Biochemist: A lone glutamate sits in a loop of this largely uncharged site on YfaE, a class I ribonucleotide reductase maintenance protein from Pseudoalteromonas.

The target sequence is: MINIITSSKQHHSVKSKGTILESLEQGSVIHKSQCRAGICGYCKCKLKSGSVAYVTEPLGFMSSGEILPCISIANGNIEIES

The starting antibody Fv is: VH: QVQLQQSRAELARPGASVKMSCKASGYGSIKHAIQWVKQRPGQALEWIGYIIILVGYSKNNQKFKDKATLTADKSSSTAYMQLSSLTSDDSAVYYCARQERLNYYWGQGTTLTVSS VL: DIVLTQSPAILSVTPGDSVSLSCRASQSISNHLHWYQQRSHESPRLLITYATRLISGIPSRFSGNGSGTDFTLNINSVETEDFGMYFCQQVYTHLWTFGGGTKLEIK

Backbone model:
Amino acid sequence: MINIITSSKQHHSVKSKGTILESLEQGSVIHKSQCRAGICGYCKCKLKSGSVAYVTEPLGFMSSGEILPCISIANGNIEIES
Amino acid sequence: QVQLQQSRAELARPGASVKMSCKASGYGSIKHAIQWVKQRPGQALEWIGYIIILVGYSKNNQKFKDKATLTADKSSSTAYMQLSSLTSDDSAVYYCARQERLNYYWGQGTTLTVSS
Amino acid sequence: DIVLTQSPAILSVTPGDSVSLSCRASQSISNHLHWYQQRSHESPRLLITYATRLISGIPSRFSGNGSGTDFTLNINSVETEDFGMYFCQQVYTHLWTFGGGTKLEIK
């Protein structure tokens, strides 16, 4: 499960299926995206709890504690801030 | 330091199956994709697919979806590739590879010979 | 699918010549192209990542340029150890594609 906290403090949960971005889309949670390849960094968000795996090296600019949903796979239950 | 140790050469008959391994070591290896690549003698490299050991998530090139099955064992940090219904076209060197930052690390290759 | 087309297929030169090897992508891949050298019976050796970044330990006579769809590997003053296969790789999507290769051989 991927648990999402929005900037307005709304809570959502979606099933983990494929990348985090794909999981959000399948669960009808709108999330920003652009390159979908880990290059531009536009999809970045904060990982509040849990861990992720990467399908390719994340090269887009990120601050500490951030992830790129377009190239990451949830490792079990996670929580993100969208 | 990332290292990828592949299993030894295989000799097989047409119609059989083989399973080869790629043991990954080094920081972060189980969290990132382990790629599989085929190269027939004198031919170009062909991407087969990848697997992420930590989560067991895999994706295959459609060309290889019925030929190659990717699995992993987290406890041994090992990725596996099983090739089924072998033909002479499957005779090749098979590499595993992994990206770290801006570099790519390649295993030494596993040679498969399929002979009648 | 992204297709990478390398040209020429075979390039015959004498040591000391300068050469350019071409790789063209069927659609834009930004700068997500890598160049490899492969000698007989060896694993591929990475030369250049992301079109232009020379790998540590690779001689400076190797350089790369290009972006989008057209990419070039340059070898300034070929040395005898440079003969072998060269191929490009795209990683723009997290699905890999390889070019068909260029054989650099002694004239």

HC and LC mark its heavy and light chains, each numbered sequentially. What kind of evidence is there?

Structural biologist: All structures and binding outcomes here are computed, not measured.

Biochemist: Take HC p.Gln99Glu. This CDR-H3 glutamine hydrogen-bonds to target Thr56 and the Glu57 backbone, and rests against Glu57.

Structural biologist: The change is predicted to be harmless. Glutamate, similar in shape, keeps those contacts, but the starting design stays.

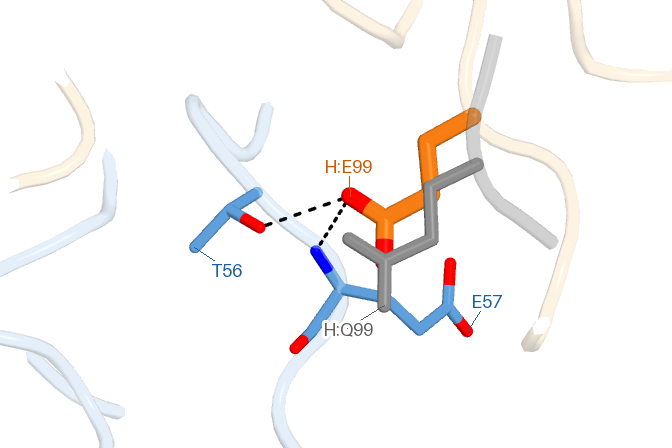
HC p.Gln99Glu beside target Thr56 and Glu57, with the old side chain gray, the new one orange and target residues blue. Only one of the repeated predictions is pictured each time, with dashes for its possible hydrogen bonds; the text goes by what most predictions agree on, which may be fewer bonds.

Biochemist: And LC p.Tyr50Arg, where the CDR-L2 tyrosine lies against target Leu59?

Structural biologist: Predicted affinity holds steady. Arginine only grazes Leu59, and HC Gln99 loses its bond to the target Glu57 backbone, so neither contact seems essential.

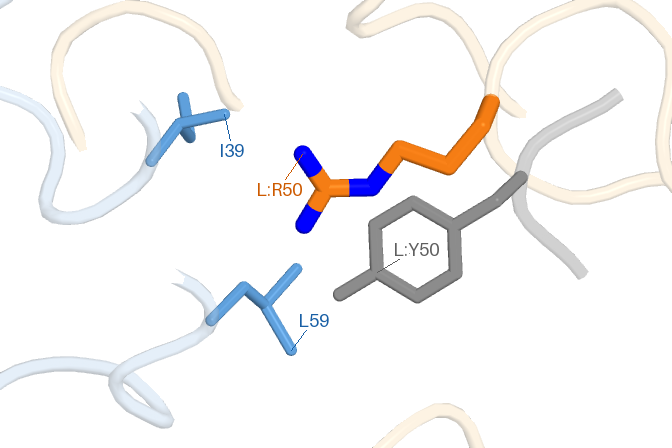
LC p.Tyr50Arg with target Ile39 and Leu59.

Biochemist: What about HC p.Ile52Asp? The CDR-H2 isoleucine meets target Ala53 and Val55.

Structural biologist: A large predicted loss. The mutant has no reliable placement, so its contacts are unknown. Burying a charge against nonpolar side chains is probably costly.

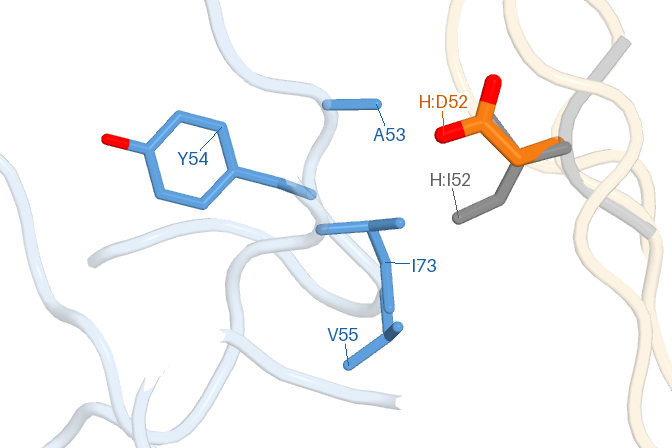
HC p.Ile52Asp laid onto the earlier design's pose, with target Ala53, Tyr54, Val55 and Ile73.

Biochemist: LC p.Tyr92Phe takes the hydroxyl off a CDR-L3 ring that touches target Ile39.

Structural biologist: Predicted affinity is about the same. Phenylalanine merely brushes target Ala37, suggesting that the hydroxyl and the Ile39 contact matter little.

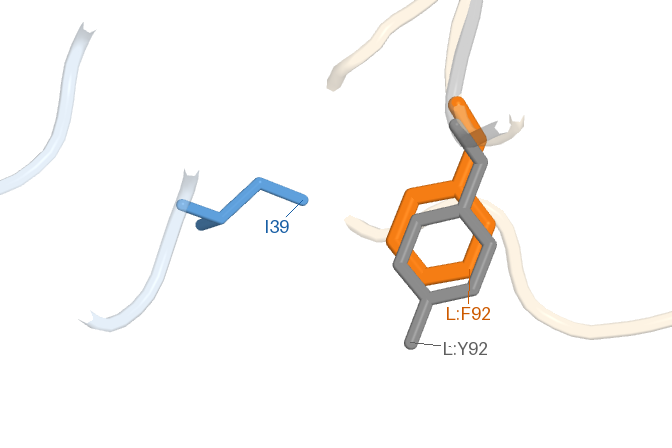
LC p.Tyr92Phe with target Ile39.

Biochemist: How about HC p.Lys31Arg in CDR-H1? The lysine's backbone hydrogen-bonds to that of target Tyr54.

Structural biologist: It is predicted to be harmless. The bond persists, as suits an interaction that doesn't use the side chain.

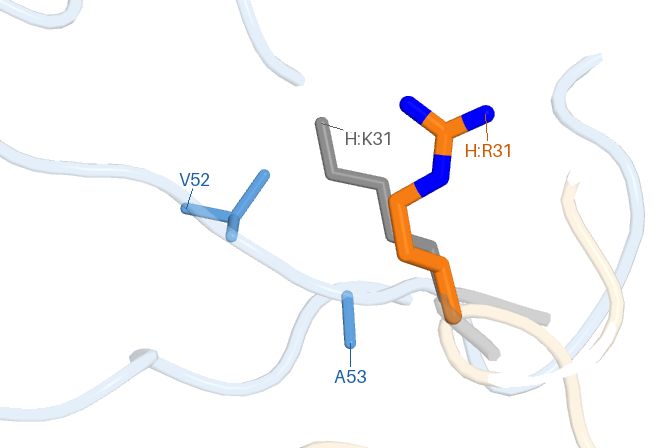
HC p.Lys31Arg with target Val52 and Ala53.

Biochemist: HC p.Ser58Thr replaces a CDR-H2 serine with no consistent target contact.

Structural biologist: Predicted affinity hardly moves. Threonine finds no partner either, and the starting sequence is still the best design so far.

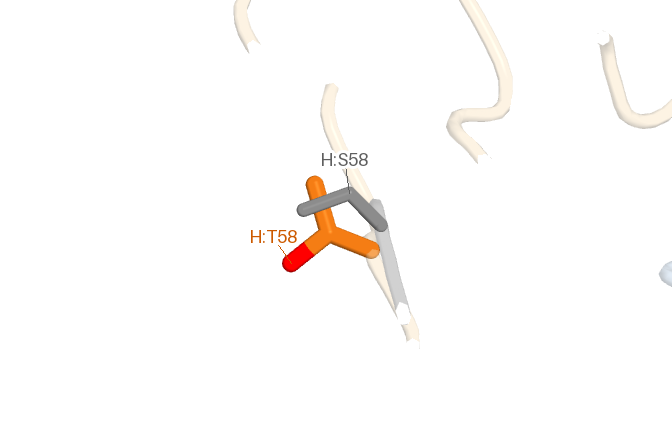
HC p.Ser58Thr, with no target residue close enough to draw.

Biochemist: What of HC p.Glu100Arg? This CDR-H3 glutamate just skims target Glu57.

Structural biologist: The mutant is predicted to bind more tightly and becomes the best design so far. Arginine forms a salt bridge with Glu57, and HC His32 now touches that residue too. Attraction has likely replaced repulsion between two acids.

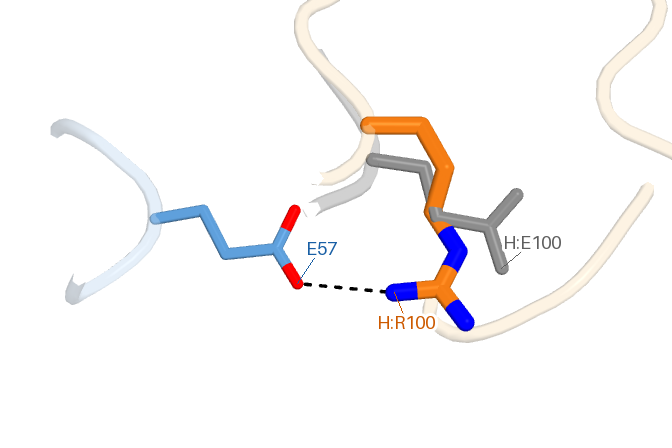
HC p.Glu100Arg with target Glu57.

Biochemist: On that background, take HC p.His32Tyr, at the CDR-H1 histidine now against target Glu57.

Structural biologist: Predicted affinity increases, so the change is carried forward. Tyrosine contacts target Tyr54 and Thr56 as well as Glu57. Its larger ring probably covers this stretch more fully.

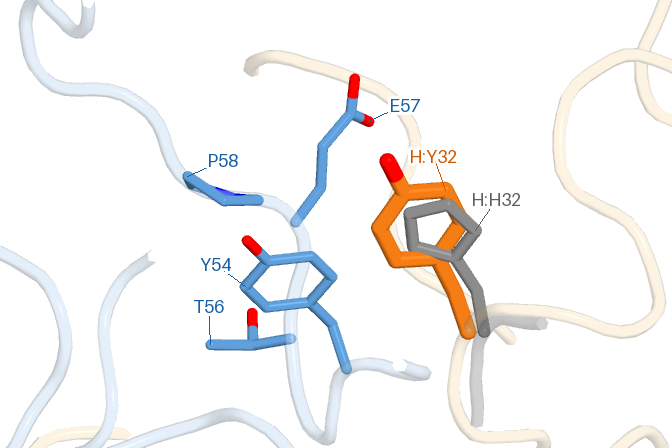
HC p.His32Tyr with target Tyr54, Thr56, Glu57 and Pro58.

Biochemist: And HC p.Tyr57Phe? That CDR-H2 tyrosine sits on target Gly18 and Ile73.

Structural biologist: Predicted affinity stays level with the best design so far, so tyrosine remains. Phenylalanine keeps both contacts, although HC Tyr32 loses touch with target Thr56. The hydroxyl appears dispensable.

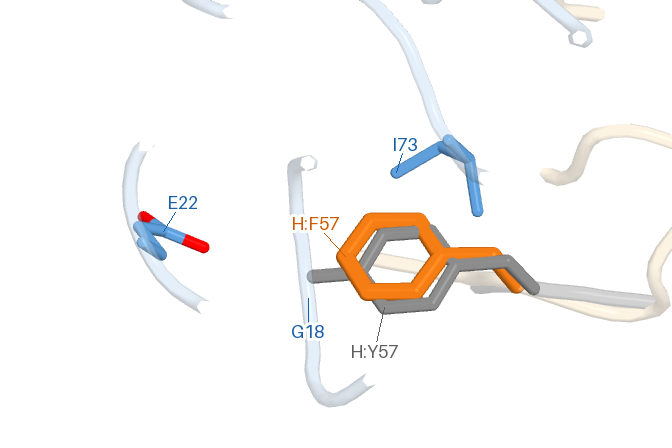
HC p.Tyr57Phe with target Gly18, Glu22 and Ile73.

Biochemist: HC p.Val55Ile enlarges a CDR-H2 residue nestled against target Ala53, Ile73 and Asn75.

Structural biologist: It is predicted to be harmless, and isn't kept. Isoleucine retains only Ala53. HC Lys31 and Ala33 lose their backbone bonds to target Tyr54, and HC Leu54 leaves target Asn75. Meanwhile, HC Ala33 bonds to the backbone of target Val55, HC Tyr32 reaches target Pro58, and HC Gln99 settles against target Thr56. These shifts may cancel out.

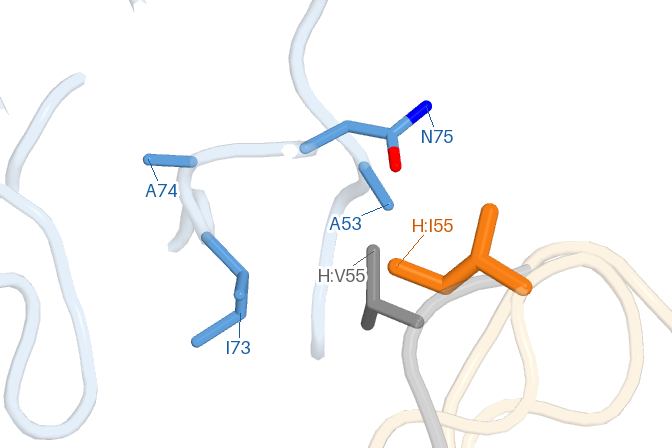
HC p.Val55Ile with target Ala53, Ile73, Ala74 and Asn75.

Biochemist: What about HC p.Gln99Arg? In the best design so far, this glutamine has just its hydrogen bond to target Thr56.

Structural biologist: A predicted gain, and it joins HC Arg100 and Tyr32. Arginine keeps that bond, adds one to the target Glu57 backbone, and lies along Glu57 and Leu59. Reach may matter more than charge, since no salt bridge appears and glutamate was tolerated here in the starting design.

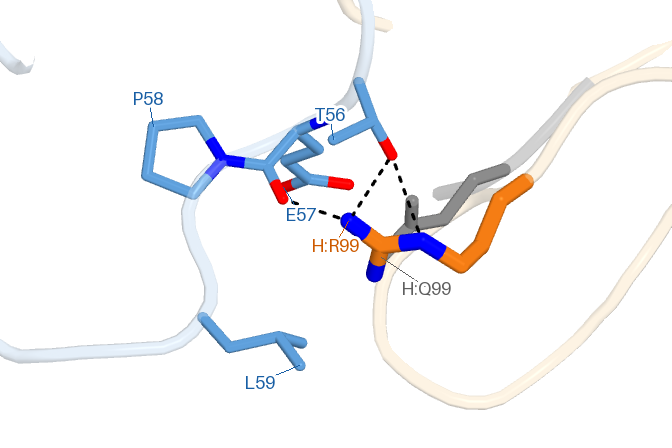
HC p.Gln99Arg with target Thr56, Glu57, Pro58 and Leu59.

Biochemist: LC p.Arg53Lys alters a CDR-L2 arginine that has no regular partner on the target.

Structural biologist: The mutant is predicted to bind about as tightly, and arginine stays. Lysine preserves the charge and likewise makes no lasting contact.

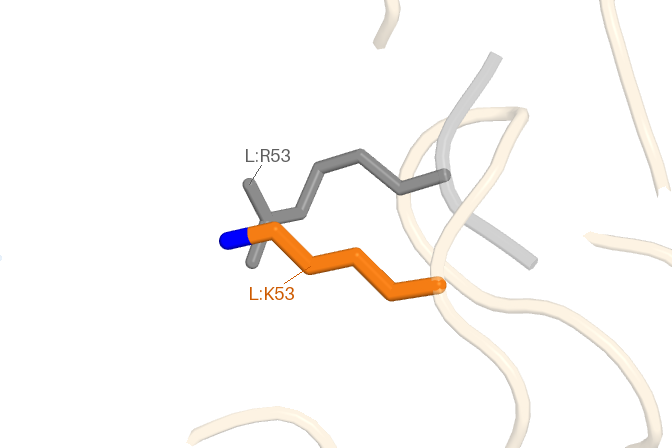
LC p.Arg53Lys, with no target residue near enough to show.

Biochemist: And HC p.Ser29Ala, at a CDR-H1 serine that doesn't reliably touch the target?

Structural biologist: No real difference in predicted affinity, so serine remains. Alanine doesn't engage the target either, which probably explains it.

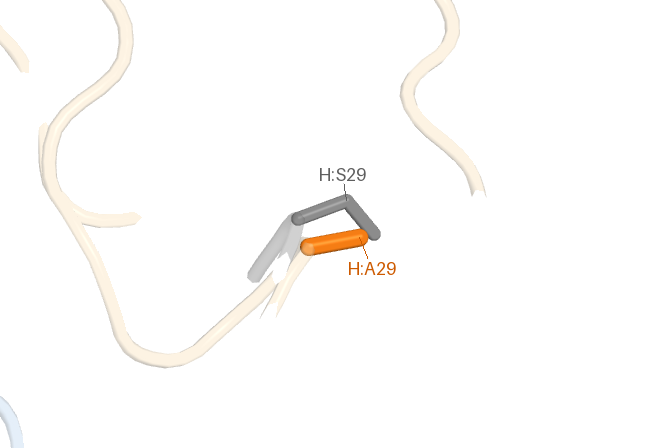
HC p.Ser29Ala, with no target residue within drawing range.

Biochemist: HC p.Tyr57Asp replaces the ring that covers target Gly18 and Ile73.

Structural biologist: Predicted affinity is much lower, and the change is dropped. Aspartate touches Ile73 but not Gly18. HC Val55 slips off Ile73, and HC Arg99 no longer lies along target Glu57. Since phenylalanine was tolerated, this patch probably prefers a broad nonpolar face to a small charged group.

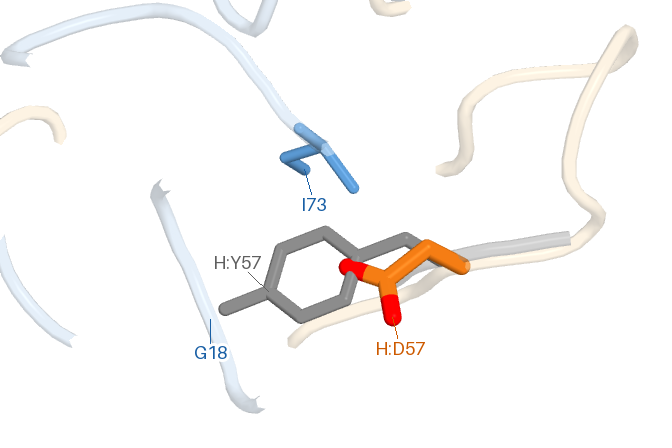
HC p.Tyr57Asp with target Gly18 and Ile73.

Biochemist: How does HC p.Leu102Pro fare? This CDR-H3 leucine now only grazes target Leu59.

Structural biologist: It is predicted to be harmful, so leucine stays. Proline makes no consistent contact. HC Arg101 gains a hydrogen bond to the target Pro58 backbone, but HC Arg99 loses its bonds to target Thr56 and Glu57, and its packing against Glu57. Proline's constrained backbone may reshape the loop.

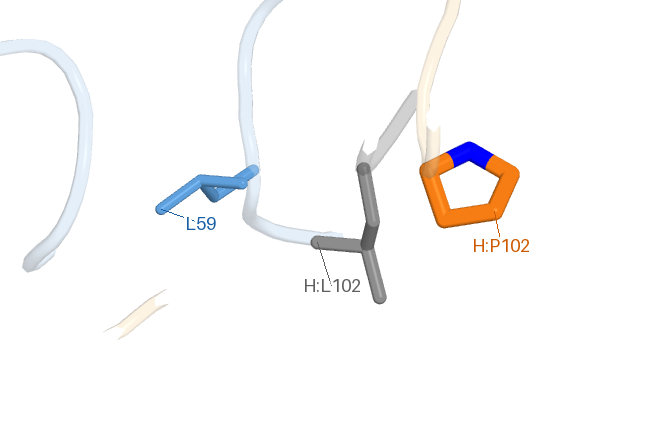
HC p.Leu102Pro with target Leu59.

Biochemist: Which design is best overall?

Structural biologist: HC p.His32Tyr + p.Gln99Arg + p.Glu100Arg, with LC unchanged. It is predicted to bind far more tightly than the start, though confidence in the modelled interface is moderate.

Its sequence is: VH: QVQLQQSRAELARPGASVKMSCKASGYGSIKYAIQWVKQRPGQALEWIGYIIILVGYSKNNQKFKDKATLTADKSSSTAYMQLSSLTSDDSAVYYCARRRRLNYYWGQGTTLTVSS VL: DIVLTQSPAILSVTPGDSVSLSCRASQSISNHLHWYQQRSHESPRLLITYATRLISGIPSRFSGNGSGTDFTLNINSVETEDFGMYFCQQVYTHLWTFGGGTKLEIK

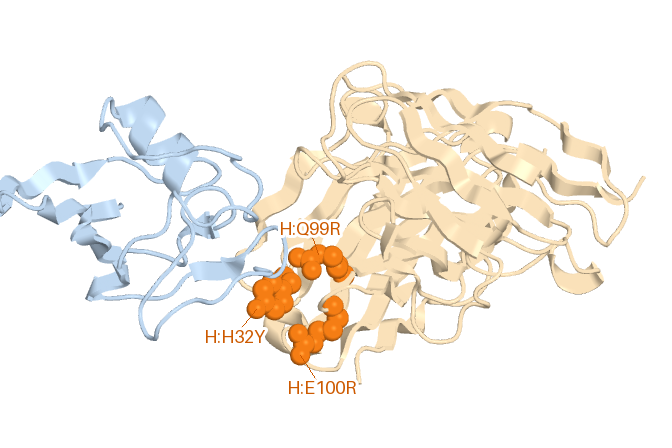
The whole final complex, with the target pale blue, the binder pale orange and side chains that differ from the start as orange spheres.

Biochemist: So what does this target want from a binder?

Structural biologist: The predictions favor a broad grip on target Tyr54 through Leu59, centered on Glu57. That means a positive charge at HC 100, a long hydrogen-bond donor at HC 99 and a large ring at HC 32, with backbone bonds from HC 31, 33 and 101.

They also favor nonpolar side chains at HC 52 and 55 and an aromatic one at HC 57, together covering target Gly18, Ala53, Val55 and Ile73. LC His94 meets target Arg36, Ala37, Val55 and Ile71, but its importance is untested, and the LC changes tried make little predicted difference. The predictions argue against aspartate at HC 52 or 57, glutamate at HC 100 and proline at HC 102.